# A helical minibinder against a bacterial DUF5666 protein

The starting design was a 68-residue minibinder that laid its second and third helices against the strands and loops of a bacterial DUF5666 domain-containing protein. All structures and binding effects described here were computed, and none was measured.

Target sequence: MNGKENFKVLTAEVISVSEHPGAAHTIEIKTKGFIGYKNDSLTIDPRCTFYKDDKQPKTIGIVKPGDTIKATYIIHKGIKVAFNIIVMPVRAN

Starting design: SEEAIERLVDASARESFALGGSDDATARVLNQVAEELKRAGLPSFSVVNNVLTRVPLRLIELEEEAEQ

The binder's second helix followed the target from Asn6 to Thr11, with hydrogen bonds from binder Asp23 and Asn31. The third helix crossed target Phe7, Tyr51, Phe83 and Ile86, and its Glu61 and Glu67 formed salt bridges with target Lys55 and Arg91. Each trial mutated the working design, the best binder found up to that point.

## Leu57 and the second helix

Trial 1 changed binder Leu57 to Gln, a likely tie with the working design on predicted binding. Leucine had rested against target Tyr51 and Ile86, whereas glutamine kept only Tyr51. A few contacts elsewhere also lapsed, yet this third-helix site appeared to tolerate a flexible polar side chain. Leucine stayed.

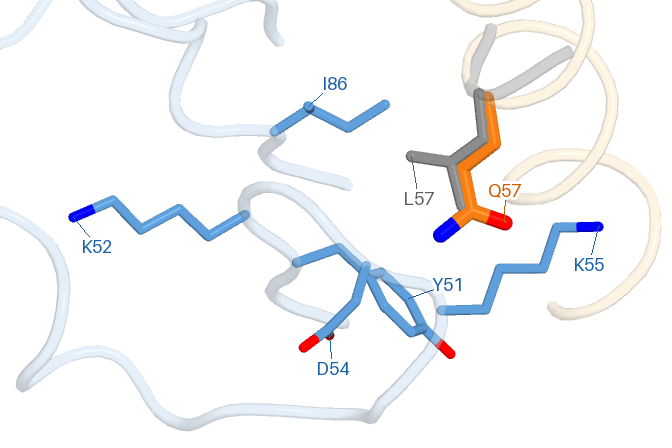
Leu57 to Gln near target Tyr51, Lys55 and Ile86, with the old side chain gray, the new one orange and target residues blue. Dashes in these pictures mark polar contacts in a single prediction; only those that persist from model to model count as bonds in the text.

Trial 2 combined Leu30 to Phe with Lys38 to Ile, and the binder was predicted to hold the target far less tightly. In the second helix, Leu30 had only grazed target Val9 and Thr72, and Lys38 had brushed target Gly3. The variant could not be placed reliably on the target, and neither mutation could be singled out.

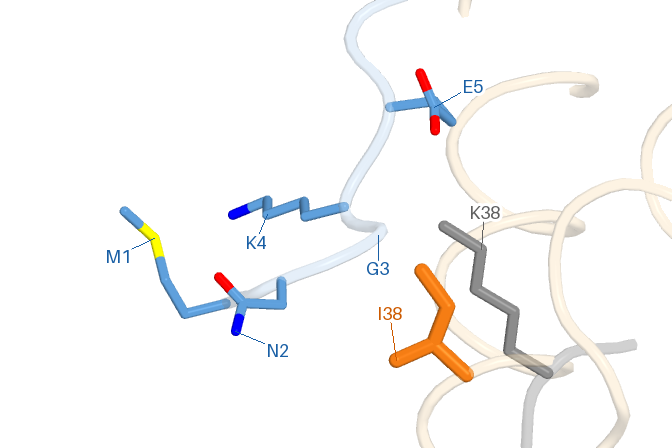
Lys38 to Ile beside target residues Met1 to Glu5.

Trial 3 paired Leu30 to Phe with Glu35 to Ala, which strongly disfavored predicted binding. Binder Glu35 had been in only faint contact with target Gly3, and again no dependable complex emerged. Suspicion fell on the shared phenylalanine, perhaps too bulky for its place, but it was never tested alone.

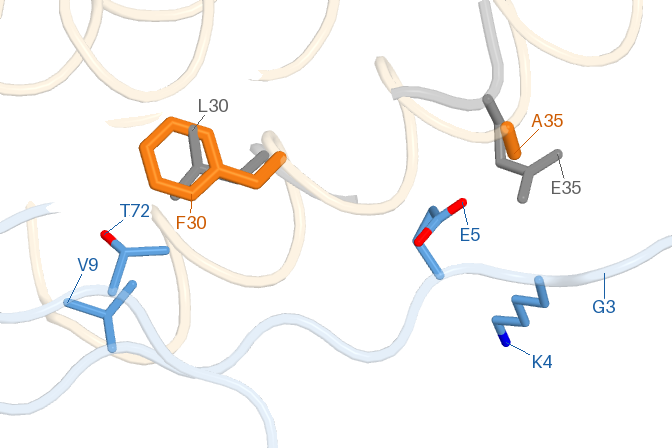
Leu30 to Phe and Glu35 to Ala, with target Gly3, Val9 and Thr72.

In trial 4, Ala34 to Ser came out about level with the working design in computed binding. Both side chains sat against target Phe7. Serine is little larger than alanine, and its hydroxyl gained no new partner, so alanine was retained.

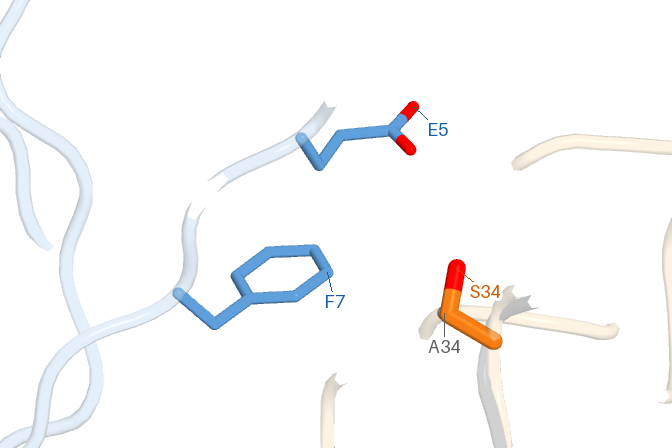
Ala34 to Ser next to target Glu5 and Phe7.

Trial 5 introduced Leu30 to Lys and Leu57 to Phe, probably leaving the binder much more weakly bound in the model. No trustworthy arrangement replaced the leucines' contacts with target Val9, Thr72, Tyr51 and Ile86. A charge in a hydrophobic spot, a crowded ring or both could have been responsible.

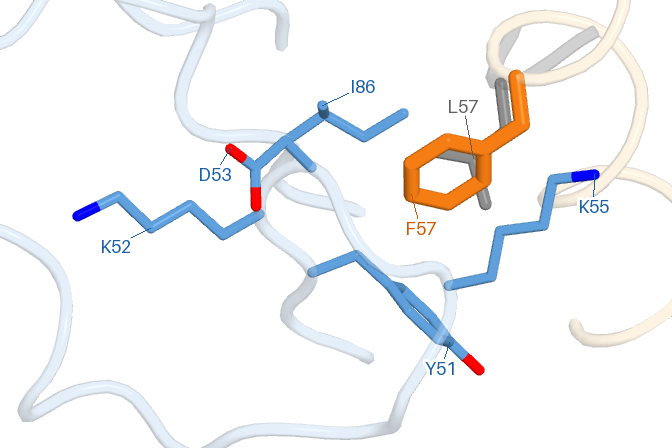
Leu57 to Phe near target Tyr51, Lys55 and Ile86.

Trial 6 made Leu57 to Tyr alone, and this disfavored predicted binding. Tyrosine kept target Ile86 but left Tyr51, lying against Asp54 and Lys55 and hydrogen bonding to the backbone of Asp53 and Asp54. Meanwhile, binder Asn49 lost its hydrogen bond to the target's Arg47 backbone. Accommodating the ring may have shifted the helix at a cost the new bonds did not repay.

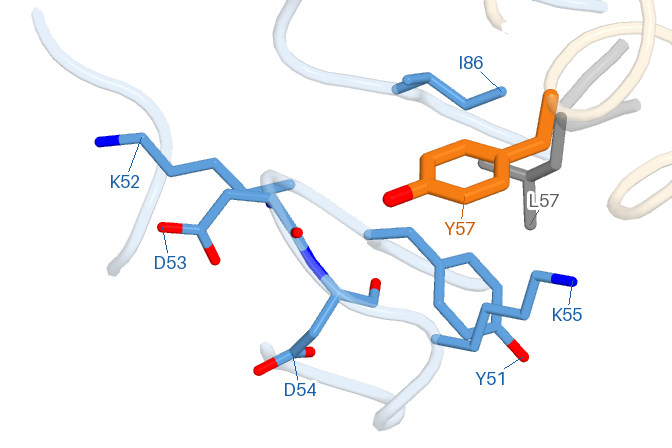
Leu57 to Tyr beside target Tyr51 to Lys55 and Ile86.

In trial 7, Glu35 to Pro was predicted to lose to the working design. The faint contact with target Gly3 disappeared, as did those from binder Asn49 to target Arg47 and binder Pro56 to target Ile86. Proline cannot donate a helical backbone hydrogen bond, so distortion of the second helix was a plausible cause.

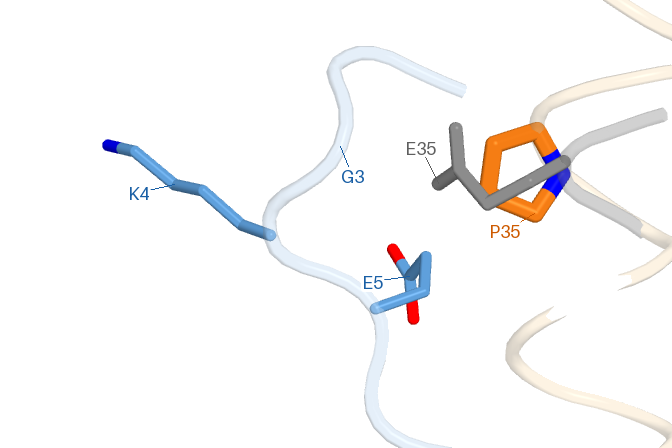
Glu35 to Pro near target Gly3, Lys4 and Glu5.

## The middle of the third helix

Trial 8, Asn49 to Tyr, left the binder holding the target about as tightly in the predictions. Tyrosine exchanged the bond to target Arg47's backbone for one to Asp45, and leaned against Arg47 and Phe83. However, binder Phe45, Thr53 and Pro56 lost contacts with target Phe83, Asn84 and Ile86, respectively. Gains and losses seemed to cancel, and asparagine stayed.

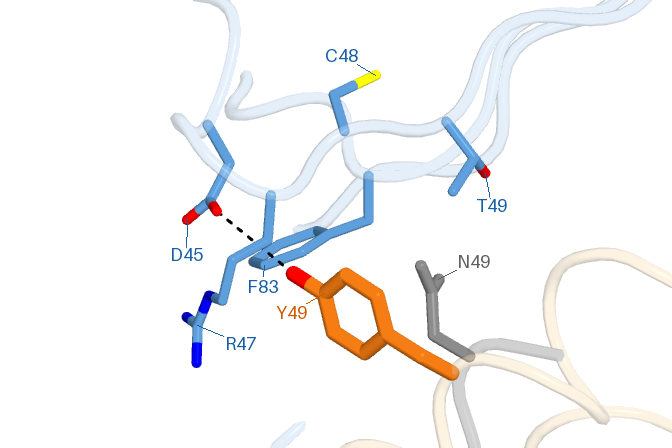
Asn49 to Tyr with target Asp45, Arg47 and Phe83.

In trial 9, binder Leu52 to Lys heavily disfavored computed binding. Leucine had lain against target Phe7, while the lysine variant found no reliable seat. Burying a charge beside that aromatic ring would mean stripping away its water, a likely reason for the loss.

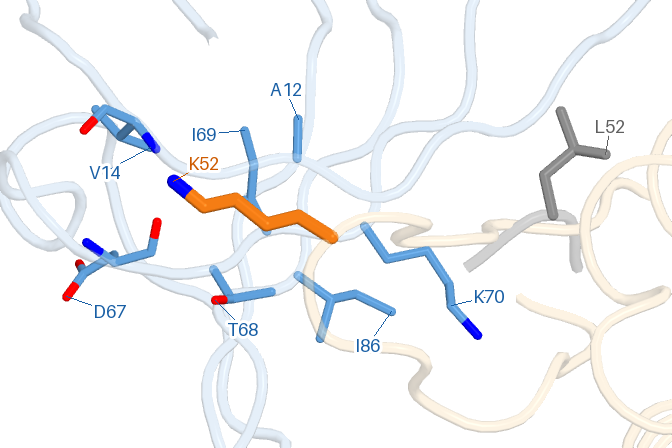
Binder Leu52 to Lys, overlaid on the working design's pose, with target residues including Ile69, Lys70 and Ile86.

## Along the target's first strand

Trial 10 changed Asp23 to Ala, a predicted loss by a wide margin. This second-helix aspartate had nestled against target Val9 and Leu10 and hydrogen bonded to both the backbone and side chain of Thr11. Alanine can make neither bond, and the variant's placement became uncertain.

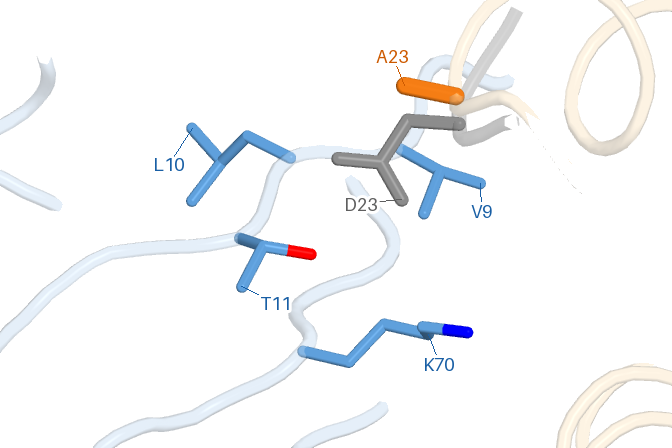
Asp23 to Ala beside target Val9, Leu10, Thr11 and Lys70.

Trial 11, Asp23 to Tyr, was also expected to leave the binder far less tightly bound. No credible complex was obtained, although tyrosine offers both bulk and a hydroxyl. Together, the two replacements suggested that target Thr11 needed a short hydrogen-bond acceptor at just this distance.

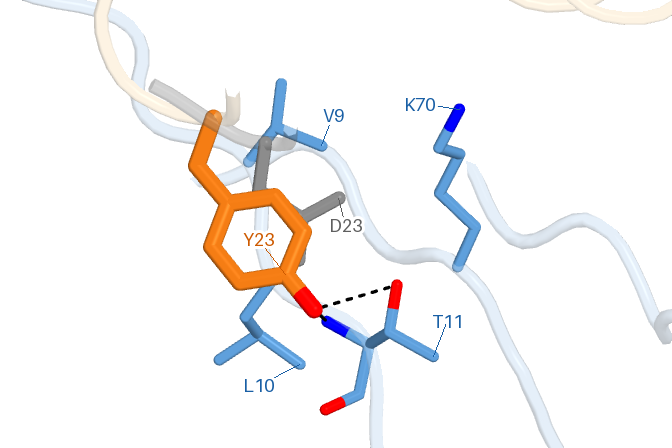
Asp23 to Tyr beside target Val9, Leu10, Thr11 and Lys70.

Trial 12 joined Ala27 to Trp with Leu57 to Val, sharply disfavoring predicted binding. Alanine had fitted against target Lys8 and Val9, and leucine against target Tyr51 and Ile86, but the variant had no well-defined position. Tryptophan may have lacked room, though the shorter, helix-averse valine could also have contributed.

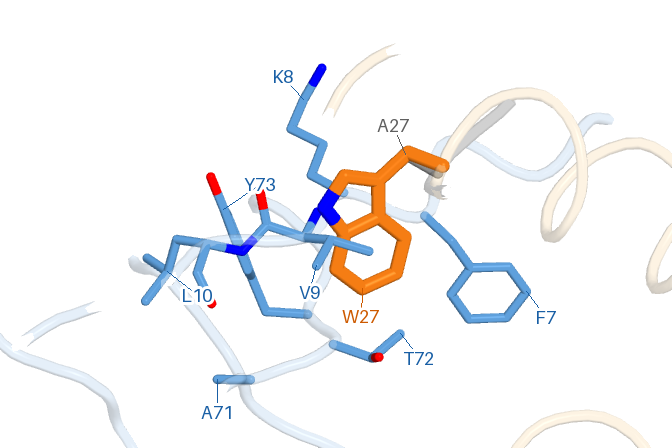
Ala27 to Trp, overlaid on the working design's pose, near target Phe7 to Leu10 and Thr72.

## The target's N terminus

Trial 13 brought together Lys38 to His and Pro43 to Ser, which won on predicted binding. Where lysine had skimmed target Gly3, histidine settled against Asn2 and Gly3. In the binder's loop, proline had made no steady contact, while serine just reached target Met1. A compact ring and a freer loop may have suited this end of the target, but their effects were not separated. Both entered the working design.

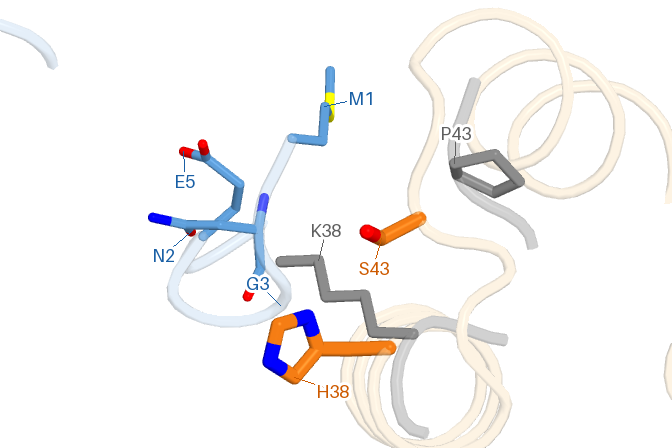
Lys38 to His and Pro43 to Ser beside target Met1, Asn2, Gly3 and Glu5.

## The strand surface and its rim

Trial 14, Pro56 to Gln, probably tightened binding, according to the model. Proline had by then only brushed target Lys70 and Ile86, whereas glutamine lay against Ile86 and hydrogen bonded to Thr72. Binder Asn49 gained a bond to target Phe83's backbone, although binder Thr53 lost its bond to target Thr49 and binder Thr26 left target Val9. Removing a proline may also have steadied the third helix. The mutation was carried forward.

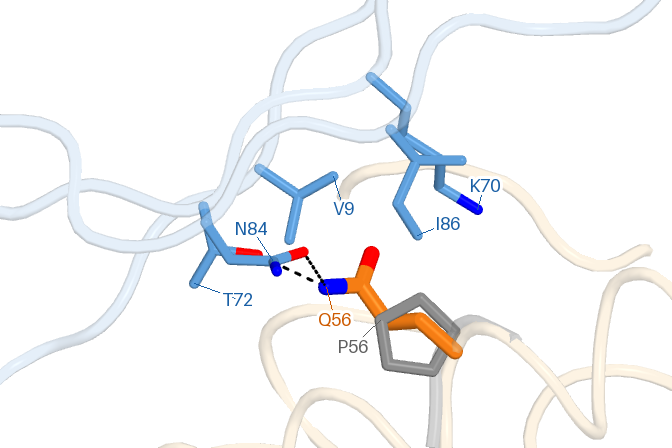
Pro56 to Gln with target Lys70, Thr72, Asn84 and Ile86.

In trial 15, Leu52 to Phe favored predicted binding. Leucine had reached only target Phe7, but the ring also met Thr72 and Phe83, apparently filling a largely hydrophobic space more completely. Binder Ser43 gained a backbone-to-backbone hydrogen bond with target Met1, while binder Leu57 and Ile60 lost touch with target Tyr51 and Ile86, respectively. Phe52 joined the working design.

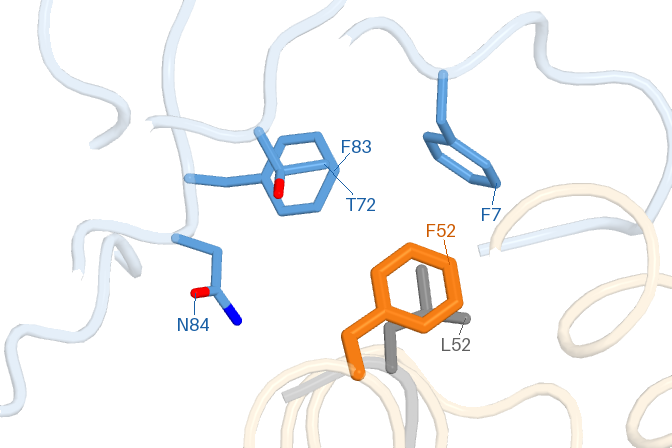
Leu52 to Phe among target Phe7, Thr72, Phe83 and Asn84.

Trial 16 combined Thr26 to Ile with Ala27 to Ile, and lost to the working design on computed binding. Binder position 26 added target Val9 to its contact with Lys70, and position 27 still met Lys8 and Val9. Binder Asp23 gained a salt bridge to target Lys70 but fitted less closely against Thr11. These contacts did not clearly explain the loss; adjacent branched side chains may have crowded the strand.

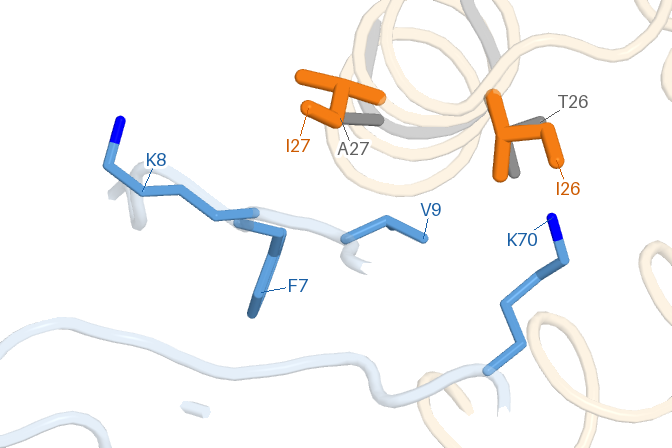
Thr26 to Ile and Ala27 to Ile beside target Phe7, Lys8, Val9 and Lys70.

Trial 17, Phe52 to Ile, was predicted to loosen the binder's hold. Isoleucine kept target Phe7 but gave up Thr72 and Phe83, and several contacts reverted to their pattern with leucine. Hydrophobicity alone seemed insufficient to match the ring's reach, so phenylalanine remained.

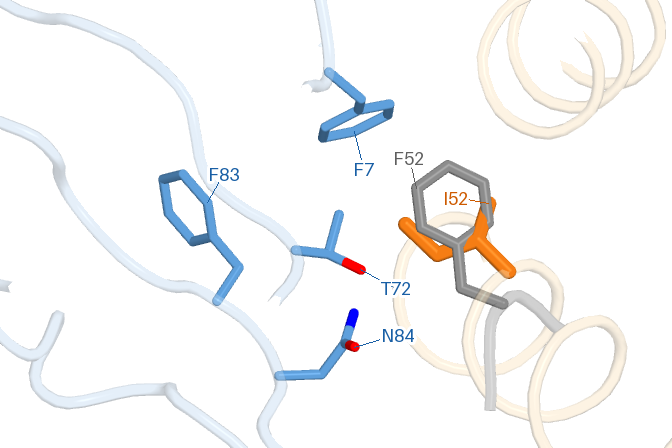
Phe52 to Ile among target Phe7, Thr72, Phe83 and Asn84.

In trial 18, Glu35 to Tyr was essentially neutral for predicted binding. Glutamate had grazed target Gly3, tyrosine found no lasting partner, and binder Asn49 slipped from target Met1. This tolerance supported the idea that proline had acted through the backbone. Glutamate was kept.

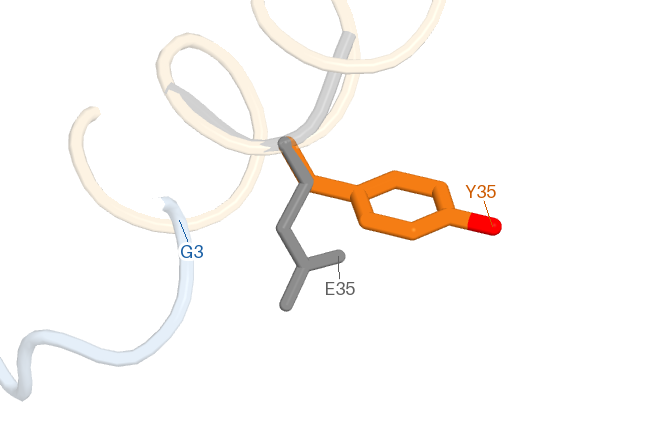
Glu35 to Tyr near target Gly3.

## What this target wants

The best design overall came from trial 15 and carried Lys38 to His, Pro43 to Ser, Leu52 to Phe and Pro56 to Gln. It was predicted to bind far better than the starting design, with a confidently modelled interface.

Final design: SEEAIERLVDASARESFALGGSDDATARVLNQVAEELHRAGLSSFSVVNNVFTRVQLRLIELEEEAEQ

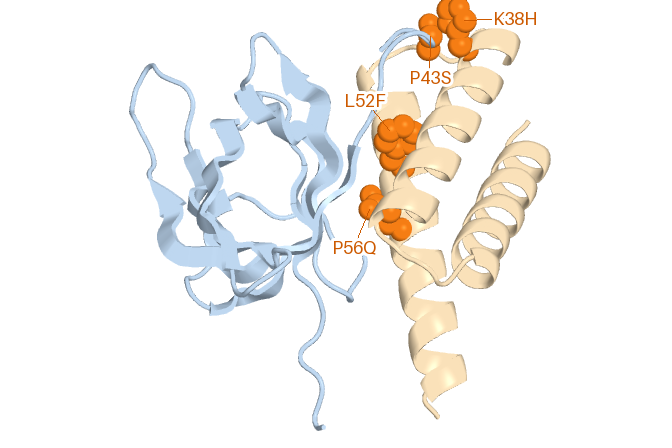
The whole final complex, with the target pale blue, the binder pale orange and the side chains that differ from the start as orange spheres.

The predictions favored aspartate at binder position 23 to bond with target Thr11, and an aromatic ring at 52 to span target Phe7, Thr72 and Phe83. At 56 they favored glutamine, whose amide reached target Thr72 and Asn84 in the final model while its stem lay against Ile86. His38 and Ser43 were favored as a pair at the target's N terminus.

Binder Asn31, Phe45, Thr53 and the salt-bridging Glu61 and Glu67 also contacted the target, but were never varied. There was some predicted latitude for serine at 34, tyrosine at 35 or 49, and glutamine at 57.

The predictions argued against replacing Asp23, and against lysine or isoleucine at 52, proline at 35 and tyrosine at 57. They also favored keeping Ala27 small and Leu30 unchanged, though that evidence came only from combined mutations.